The target was the DNA endonuclease I-CvuI from Trebouxiophyceae, a class of green algae.

Target sequence: MQPTNFHDQLKFAWLAGFVDADGCINAQIVSREDYLLKYQVRVSLTVFQSTTRHFILLDIQKILGCGTVRKRNDGMSEFCVVGGTSLQTTLEKLLPYLQLKRAQAKLVLQIIKKLPNTKDPSVLMEAALLADKVGLLTDGKKRTILAENVRECLKKLGHVV

The site comprised several arginine-bearing strands, their adjoining loops and parts of neighbouring helices. It was addressed by a 63-residue minibinder with two helices.

Starting binder sequence: MSPEEEKEEFLRMLQKAEDELKDEAYDELERRGLLGGSPEAFSKVYDEVEARLKEKYPNYLPQ

Modelled complex:
């Protein structure tokens, strides 16, 4: 297959190395009191850099054609992609070249396939379980909302999960 | 509180403010149907939410 020209391959290989080193490919369970099922799974890719190197995040944004770049109040800048469509496209481009975060990328892609159907409690539960797996691979930080929390809530709402 | 403890508290509050900004911006992008939108649409929503949250976090969010 030659749908991607050599210059694009070089850009995505470079970017995948950058993401492997300084990126975070993540999935989180968040509370949504306005939702009937009370929870949402959110997916993201983030890259942090010192603001002295802010320009590289703008380059990443240009290469990918999506995402936001922001300066923080601590001397760091952040590139971020959220939402299933943009992140699906991004991860599909990077996946052939990722070395360290390939497992996280695959799990997040599985979650993205489920996101359109998470009004179904069993589908939401599946996405939440996958988010727990991503957490085991990406965080030293303690998560406050786990798939078990979603399961207990769904059972209280009368769903078999 | 030691200077090191003061720095840790600042960074903790900064992270809290940034987390809240991201959560609220996500909610607003979703509400407007803009999650697949352009970088310009994202930045506009982030700027609007940030302006609102500056009252809650005046020393922790930029400008």

On the binder's first helix, Glu18, Asp23, Asp27 and Glu30 formed salt bridges with the target arginines Arg32, Arg42 and Arg70, while Lys22 paired with target Glu78 and Tyr26 lay against target Arg42 and Val82. The second helix added packing through Pro39, Phe42 and Tyr46, and a salt bridge from Glu50 to target Arg70.

All structures and binding outcomes here were predicted by a computational model, and none was measured. Each design was made by mutating the best binder so far, called the reference, and was compared with it.

## Design 1: Glu18Leu and Pro39Asp

The Glu18Leu and Pro39Asp mutations reduced predicted affinity for the target. In the reference, Glu18 formed a salt bridge with target Arg70 and lay against Arg72, while Pro39 rested on target Gln61 and Cys66. Leucine could not keep the salt bridge, and aspartate put a charge at a packing position. The variant could not be placed reliably on the target, and the two effects could not be separated.

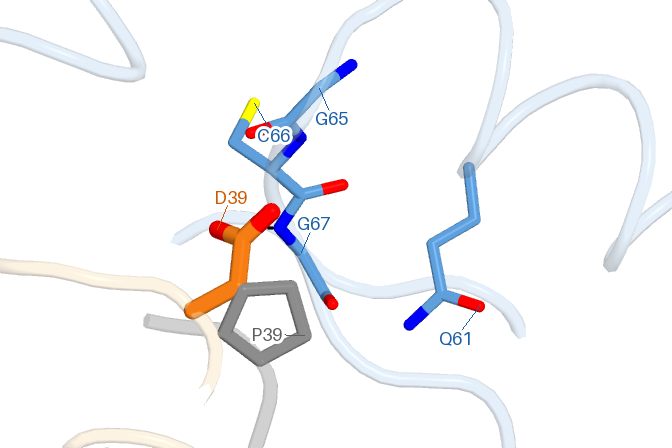
Binder mutation Pro39Asp is shown with target Gln61, Gly65, Cys66 and Gly67, with the old side chain gray, the new one orange and the target residues blue. Dashes in these pictures mark polar contacts in a single prediction; the discussion ignores those that don't recur across predictions.

## Design 2: Glu30Asp and Tyr60Ile

After Glu30Asp and Tyr60Ile, modelled binding fell below that of the reference. Glu30 had made a salt bridge with target Arg32 and hydrogen bonds to target Tyr35 and Gln40, whereas Tyr60 only grazed target Asn73. No dependable complex emerged. Aspartate, one methylene shorter, may have been unable to reach all three partners, although Tyr60Ile could also have contributed.

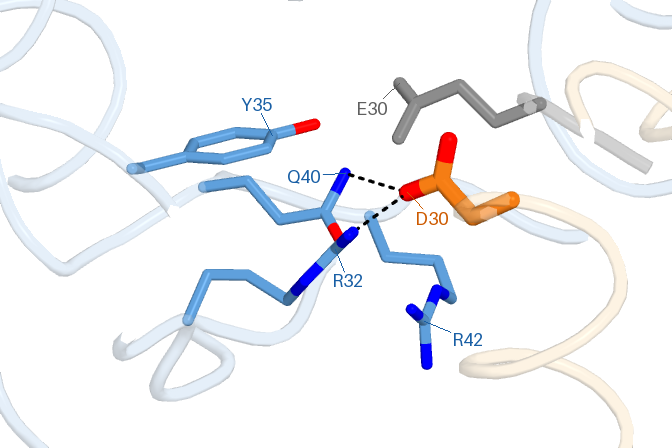
Binder mutation Glu30Asp is shown with target Arg32, Tyr35, Gln40 and Arg42.

## Design 3: Tyr26Phe

Introducing Tyr26Phe gave looser predicted binding. The mutation removed only the hydroxyl from a ring that had packed against target Arg42 and Val82, yet it left the binder's placement uncertain. No hydrogen bond had been assigned to that hydroxyl, so the contacts did not explain the loss.

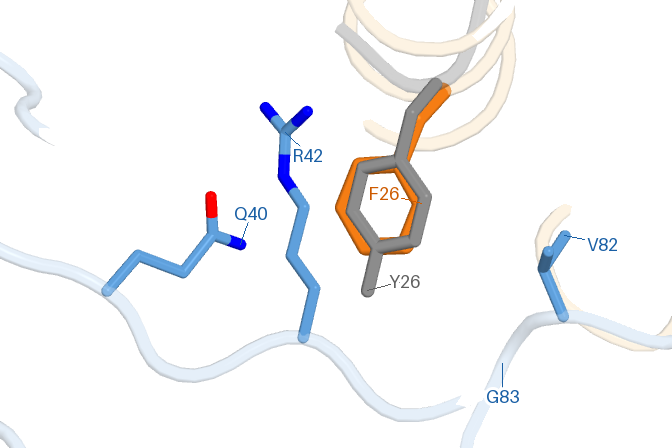
Binder mutation Tyr26Phe is shown with target Gln40, Arg42, Val82 and Gly83.

## Design 4: Glu18Asp and Tyr26Glu

The variant with Glu18Asp and Tyr26Glu was predicted to bind the target less well, and it yielded no trustworthy bound structure. Aspartate kept the charge of Glu18 but had less reach toward target Arg70. Glutamate at position 26 offered a charge complementary to target Arg42, but gave up the ring that had covered that residue and Val82. Either change could have been responsible.

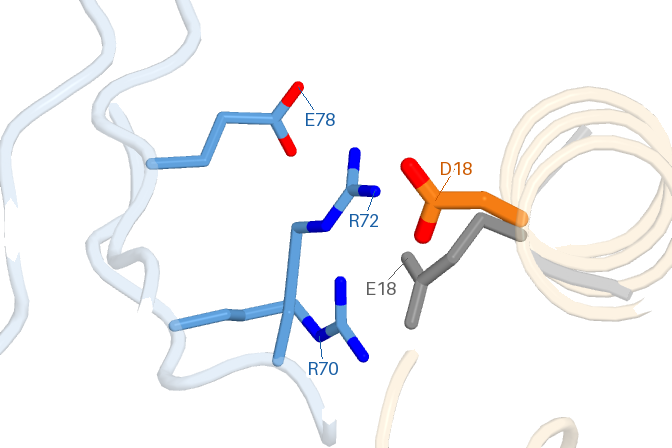
Binder mutation Glu18Asp is shown with target Arg70, Arg72 and Glu78, with the variant superimposed on the reference pose.

## Design 5: Asp27Glu and Glu30Asp

Together, Asp27Glu and Glu30Asp were harmful to computed binding. In the reference, Asp27 bridged target Arg32 and Arg42, and Glu30 shared Arg32. The new contacts could not be established. Because the exchange preserved net charge, the position of the carboxylates appeared to matter. Both designs containing Glu30Asp had fared worse, which cast suspicion on that mutation without isolating it.

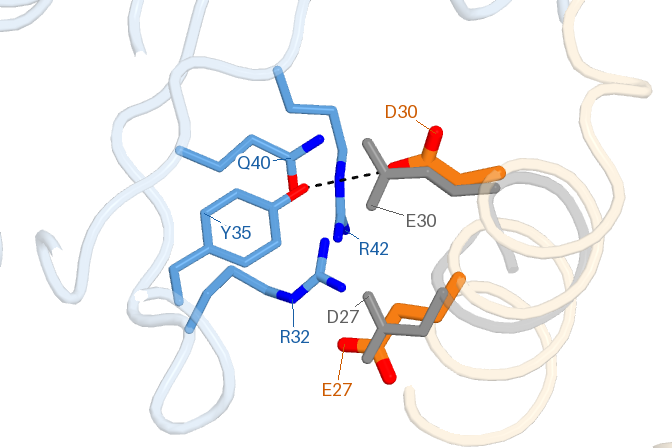
Binder mutations Glu30Asp and Asp27Glu are shown with target Arg32, Tyr35, Gln40 and Arg42.

## Design 6: Pro39Trp and Tyr46Gln

The Pro39Trp and Tyr46Gln mutations were roughly neutral for predicted affinity and were not retained. Trp39 kept the proline's contacts with target Gln61 and Cys66 and extended to Gly67, while Gln46 lay against target Arg70 as the tyrosine had. Both positions seemed to tolerate quite different side chains, unless opposing effects had cancelled.

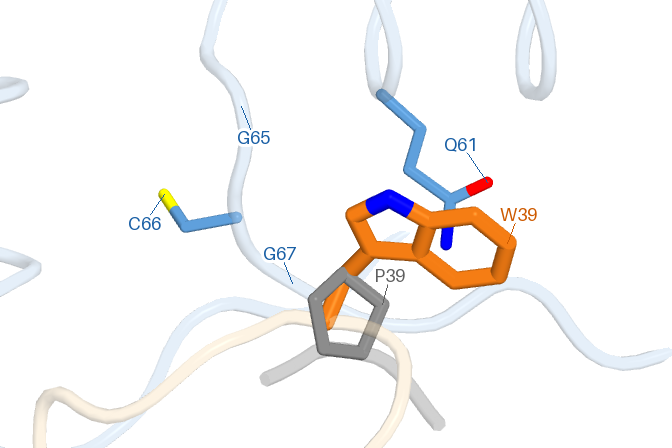
Binder mutation Pro39Trp is shown with target Gln61, Gly65, Cys66 and Gly67.

## Design 7: Asp23Gln and Asp27Trp

With Asp23Gln and Asp27Trp, modelled binding declined relative to the reference, and the binder found no well-defined position. The pair removed both carboxylates that had engaged target Arg42, one of which also served Arg32. Leaving target Arg42 without an acidic partner was a plausible cause, as was the bulk of the tryptophan.

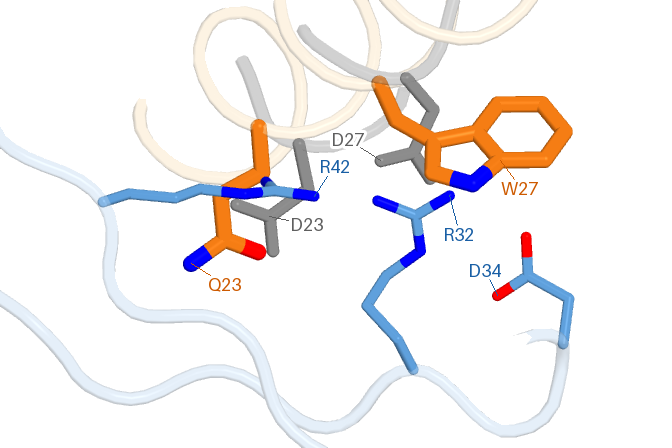
Binder mutations Asp27Trp and Asp23Gln are shown with target Arg32, Asp34 and Arg42, with the variant superimposed on the reference pose.

## Design 8: Leu21Phe

Introducing Leu21Phe weakened predicted binding. Leu21 had made only marginal contact with target Arg70, and the variant's bound arrangement was too uncertain to interpret. The contacts therefore offered no explanation, though a rigid ring might have crowded the salt bridges around that arginine.

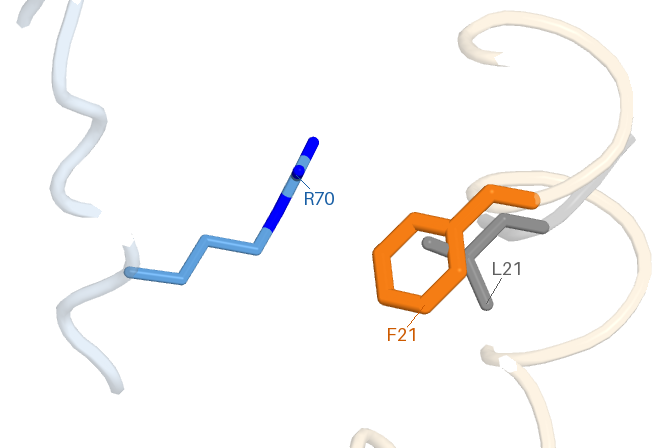
Binder mutation Leu21Phe is shown with target Arg70.

## Design 9: Gly36Asp

The Gly36Asp variant was predicted to bind far better and became the reference. Gly36, in the loop between the binder's helices, had scarcely reached target Ser86. Asp36 packed against target Gly83 and Thr85 and formed hydrogen bonds to the backbone of Gly84, Thr85 and Ser86, as well as to the Ser86 side chain. Binder Leu35 also gained a backbone-to-backbone hydrogen bond with target Gly83, and binder Glu18 was no longer close to the like-charged target Glu78.

Target Gly84 to Ser86 lay at the start of a helix, where backbone NH groups lack partners within the helix and a negative charge is generally welcome. The aspartate most likely acted as a cap for this helix end.

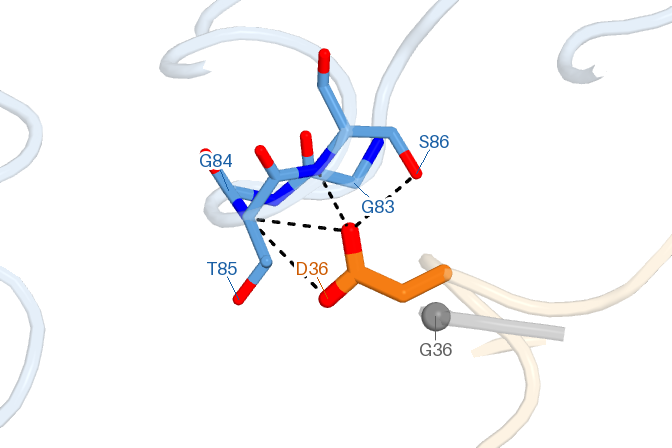
Binder mutation Gly36Asp is shown with target Gly83, Gly84, Thr85 and Ser86.

## Design 10: Glu18Tyr and Tyr46Ile

The combination of Glu18Tyr and Tyr46Ile was detrimental to computed binding. Tyr18 lay against target Arg72 and Asn73 and hydrogen-bonded to the Asn73 backbone, but the salt bridge from this position to target Arg70 was gone. Ile46 touched target Arg70 without retaining the tyrosine's contact with Thr68. Binder Asp47 formed a new salt bridge to target Arg70, apparently without making up the loss, which could not be assigned to either mutation from this design alone.

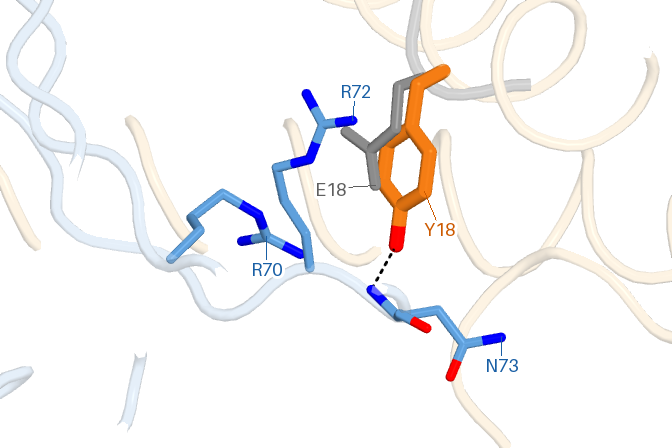
Binder mutation Glu18Tyr is shown with target Arg70, Arg72 and Asn73.

## Design 11: Asp36Gln

The Asp36Gln mutation greatly reduced predicted affinity. Gln36 still touched target Thr85 and hydrogen-bonded to Ser86, but it lost the bonds to the Gly84 and Thr85 backbone and the contact with Gly83. The backbone bond between binder Leu35 and target Gly83 also disappeared. This supported the capping interpretation, since a longer, neutral amide is less suited than a compact carboxylate to accepting several hydrogen bonds at a helix end.

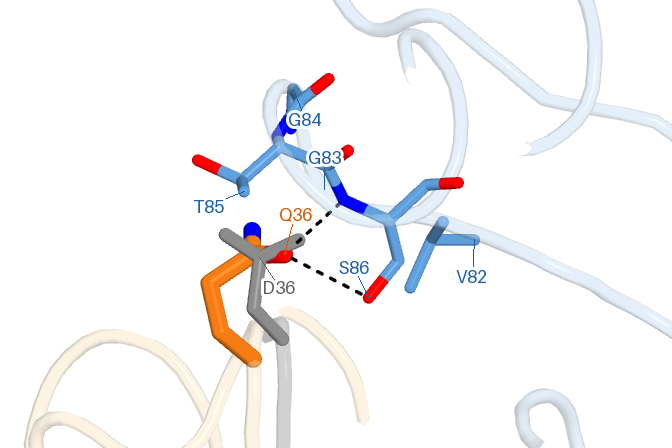
Binder mutation Asp36Gln is shown with target Val82 through Ser86.

## Design 12: Leu14Val and Tyr46Ile

After Leu14Val and Tyr46Ile, modelled binding rose, and both mutations were carried forward. Val14 kept the leucine's contacts with target Asn73 and Asp74. Ile46 only brushed target Arg70, whereas tyrosine had rested on both Thr68 and Arg70. Elsewhere, binder Pro39 lost contact with target Gln61, and binder Glu18 again approached target Glu78. These contacts did not account for the gain, and neither mutation could be credited alone. The result did point to Glu18Tyr as the likelier liability in design 10.

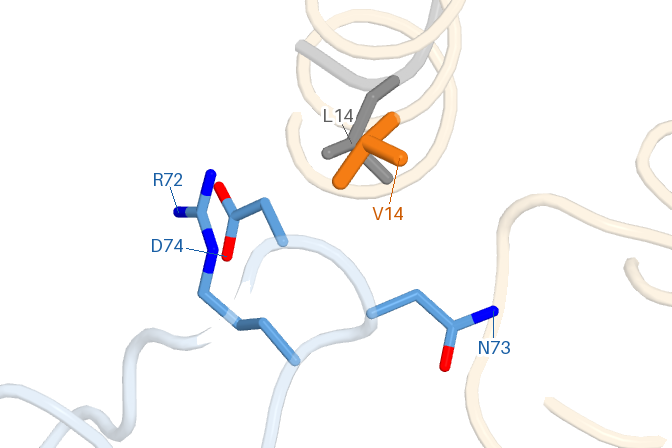
Binder mutation Leu14Val is shown with target Arg72, Asn73 and Asp74.

## Design 13: Glu18Trp and Tyr26Trp

Introducing Glu18Trp and Tyr26Trp gave much looser predicted binding. Trp18 spread over target Arg70, Lys71, Arg72 and Glu78 and hydrogen-bonded to Glu78, but could not form a salt bridge with Arg70, which paired with binder Asp47 instead. Trp26 retained the contacts with target Arg42 and Val82.

In the binder loop, Leu35 lost its bond to target Gly83, and Asp36 lost its bond to the target Gly84 backbone while gaining one to Thr85. The size of the decline may have reflected a disturbed helix cap on top of the missing Glu18 charge.

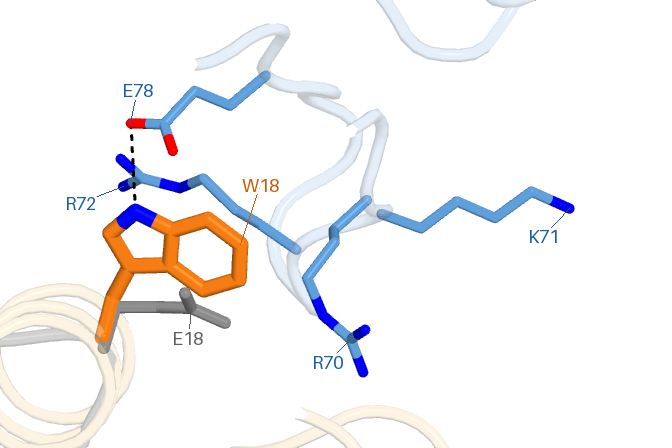
Binder mutation Glu18Trp is shown with target Arg70, Lys71, Arg72 and Glu78.

## Design 14: Glu18Tyr

The variant with Glu18Tyr alone was predicted to bind worse than the reference. Tyr18 touched target Arg72 and replaced the like-charge approach to target Glu78 with a hydrogen bond. Target Arg70 lost its salt bridge to binder Glu18, but gained one to binder Asp47 and a contact with Ile46. The isolated mutation suggested that the original ion pair was worth more than these replacements, consistent with the decline in every design that altered position 18.

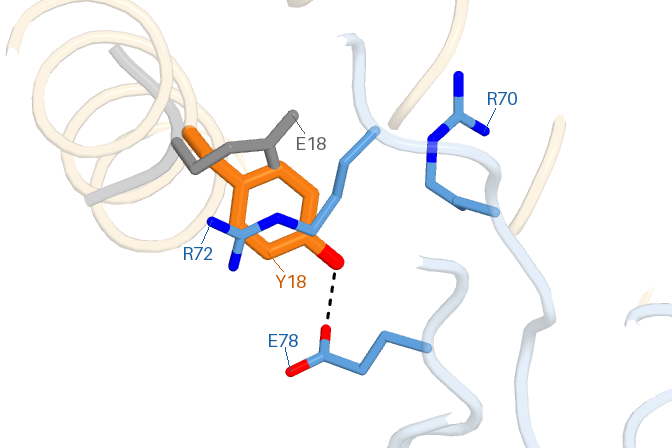
Binder mutation Glu18Tyr is shown with target Arg70, Arg72 and Glu78.

## Design 15: Phe42Gln and Lys54Arg

Together, Phe42Gln and Lys54Arg were beneficial to computed binding, and this design became the reference. Binder Gln42 stayed against target Thr68 but gave up the phenylalanine's contact with Val82. Position 54 had no persistent target contact as either lysine or arginine. Binder Pro39 regained target Gln61 and Cys66, and binder Ile46 reached target Thr68. The second helix may therefore have settled more favorably, though the contribution of each mutation remained unresolved.

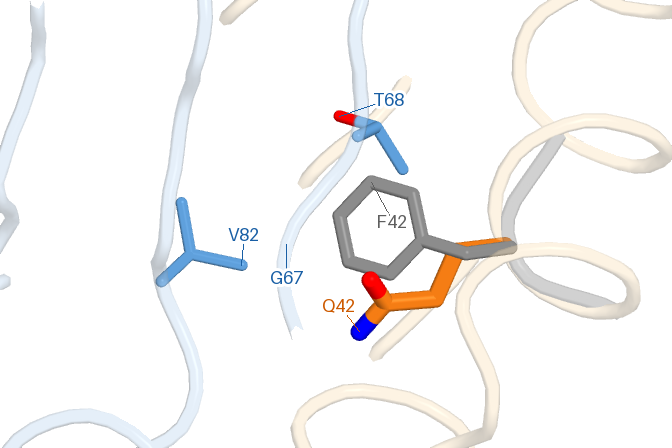
Binder mutation Phe42Gln is shown with target Gly67, Thr68 and Val82.

## Design 16: Asp27Glu

The Asp27Glu mutation left predicted affinity about the same and was not adopted. Glu27 preserved the salt bridges to target Arg32 and Arg42 and added packing against Arg32. The flexible arginines presumably accommodated the extra methylene. This further implicated Glu30Asp in design 5, although the sequence background had since changed.

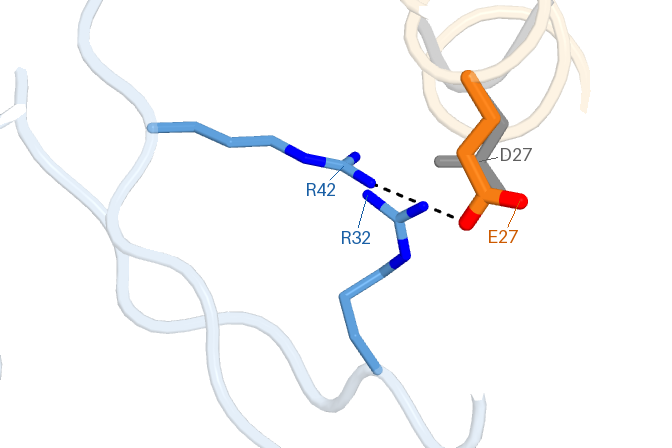
Binder mutation Asp27Glu is shown with target Arg32 and Arg42.

## Design 17: Leu21Met and Asp27His

With Leu21Met and Asp27His, modelled binding moved neither clearly up nor down, and the reference stood. The flexible Met21 lay against target Arg70, as leucine did in the reference. His27 touched target Arg32 but made neither of the aspartate's salt bridges. That loss may have been tolerated because binder Glu30 and Asp23 still paired with target Arg32 and Arg42, respectively.

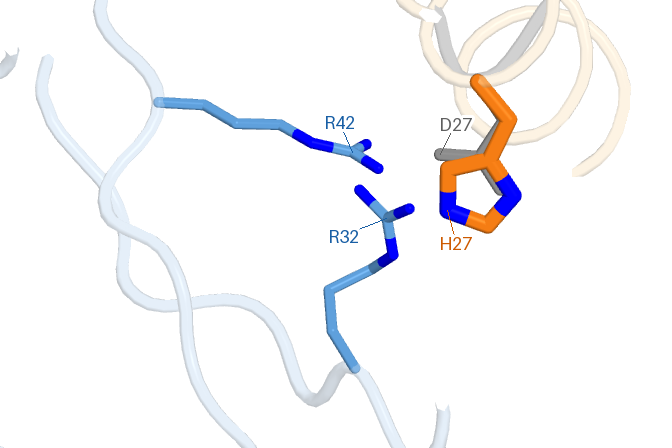
Binder mutation Asp27His is shown with target Arg32 and Arg42.

## Design 18: Gln15Trp and Asp23Met

Introducing Gln15Trp and Asp23Met held predicted binding roughly steady, and neither was kept. Position 15 exchanged a hydrogen bond to target Arg72 for one to Asp74, while position 23 exchanged its salt bridge with target Arg42 for packing against Val30. Binder Asp27 still engaged that arginine. Taken with designs 7 and 17, this suggested that one acidic partner sufficed for target Arg42, at least in this background.

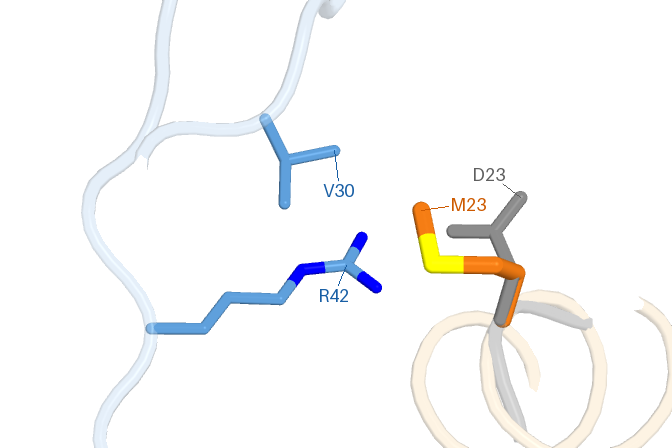
Binder mutation Asp23Met is shown with target Val30 and Arg42.

## Final design and target preferences

Design 15 was the best overall, with far better predicted binding than the starting binder. It carried Leu14Val, Gly36Asp, Phe42Gln, Tyr46Ile and Lys54Arg.

Final binder sequence: MSPEEEKEEFLRMVQKAEDELKDEAYDELERRGLLDGSPEAQSKVIDEVEARLREKYPNYLPQ

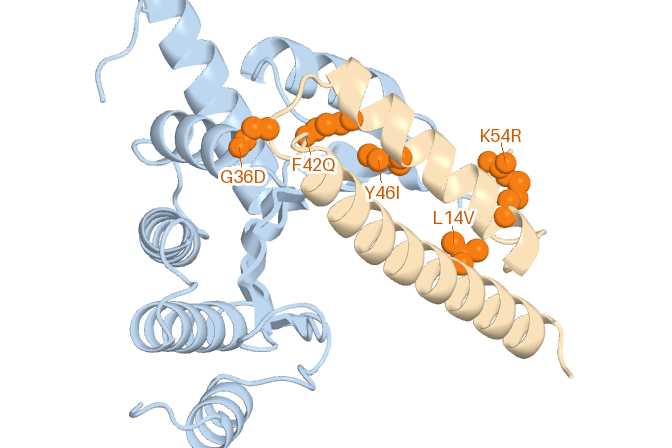
The whole final complex is shown with the target pale blue, the binder pale orange and the side chains that differ from the start as orange spheres.

Above all, the predictions favored aspartate at binder position 36, where a short carboxylate could cap the target helix at Gly84 to Ser86. They also favored an acidic face on the first helix: glutamate at 18 for target Arg70, probably glutamate at 30 for target Arg32, Tyr35 and Gln40, and apparently at least one acid at 23 or 27 for target Arg42. Tyrosine was preferred at binder position 26, over target Arg42 and Val82, and leucine or methionine suited position 21.

Binder Val14 with Ile46, and Gln42 with Arg54, were favored as pairs, while positions 15 and 39 appeared permissive. The changes to avoid, according to the predictions, were glycine or glutamine at 36, phenylalanine at 21 or 26, probably shorter acids at 18 and 30, and aromatic residues at 18 that added contact at the cost of a salt bridge.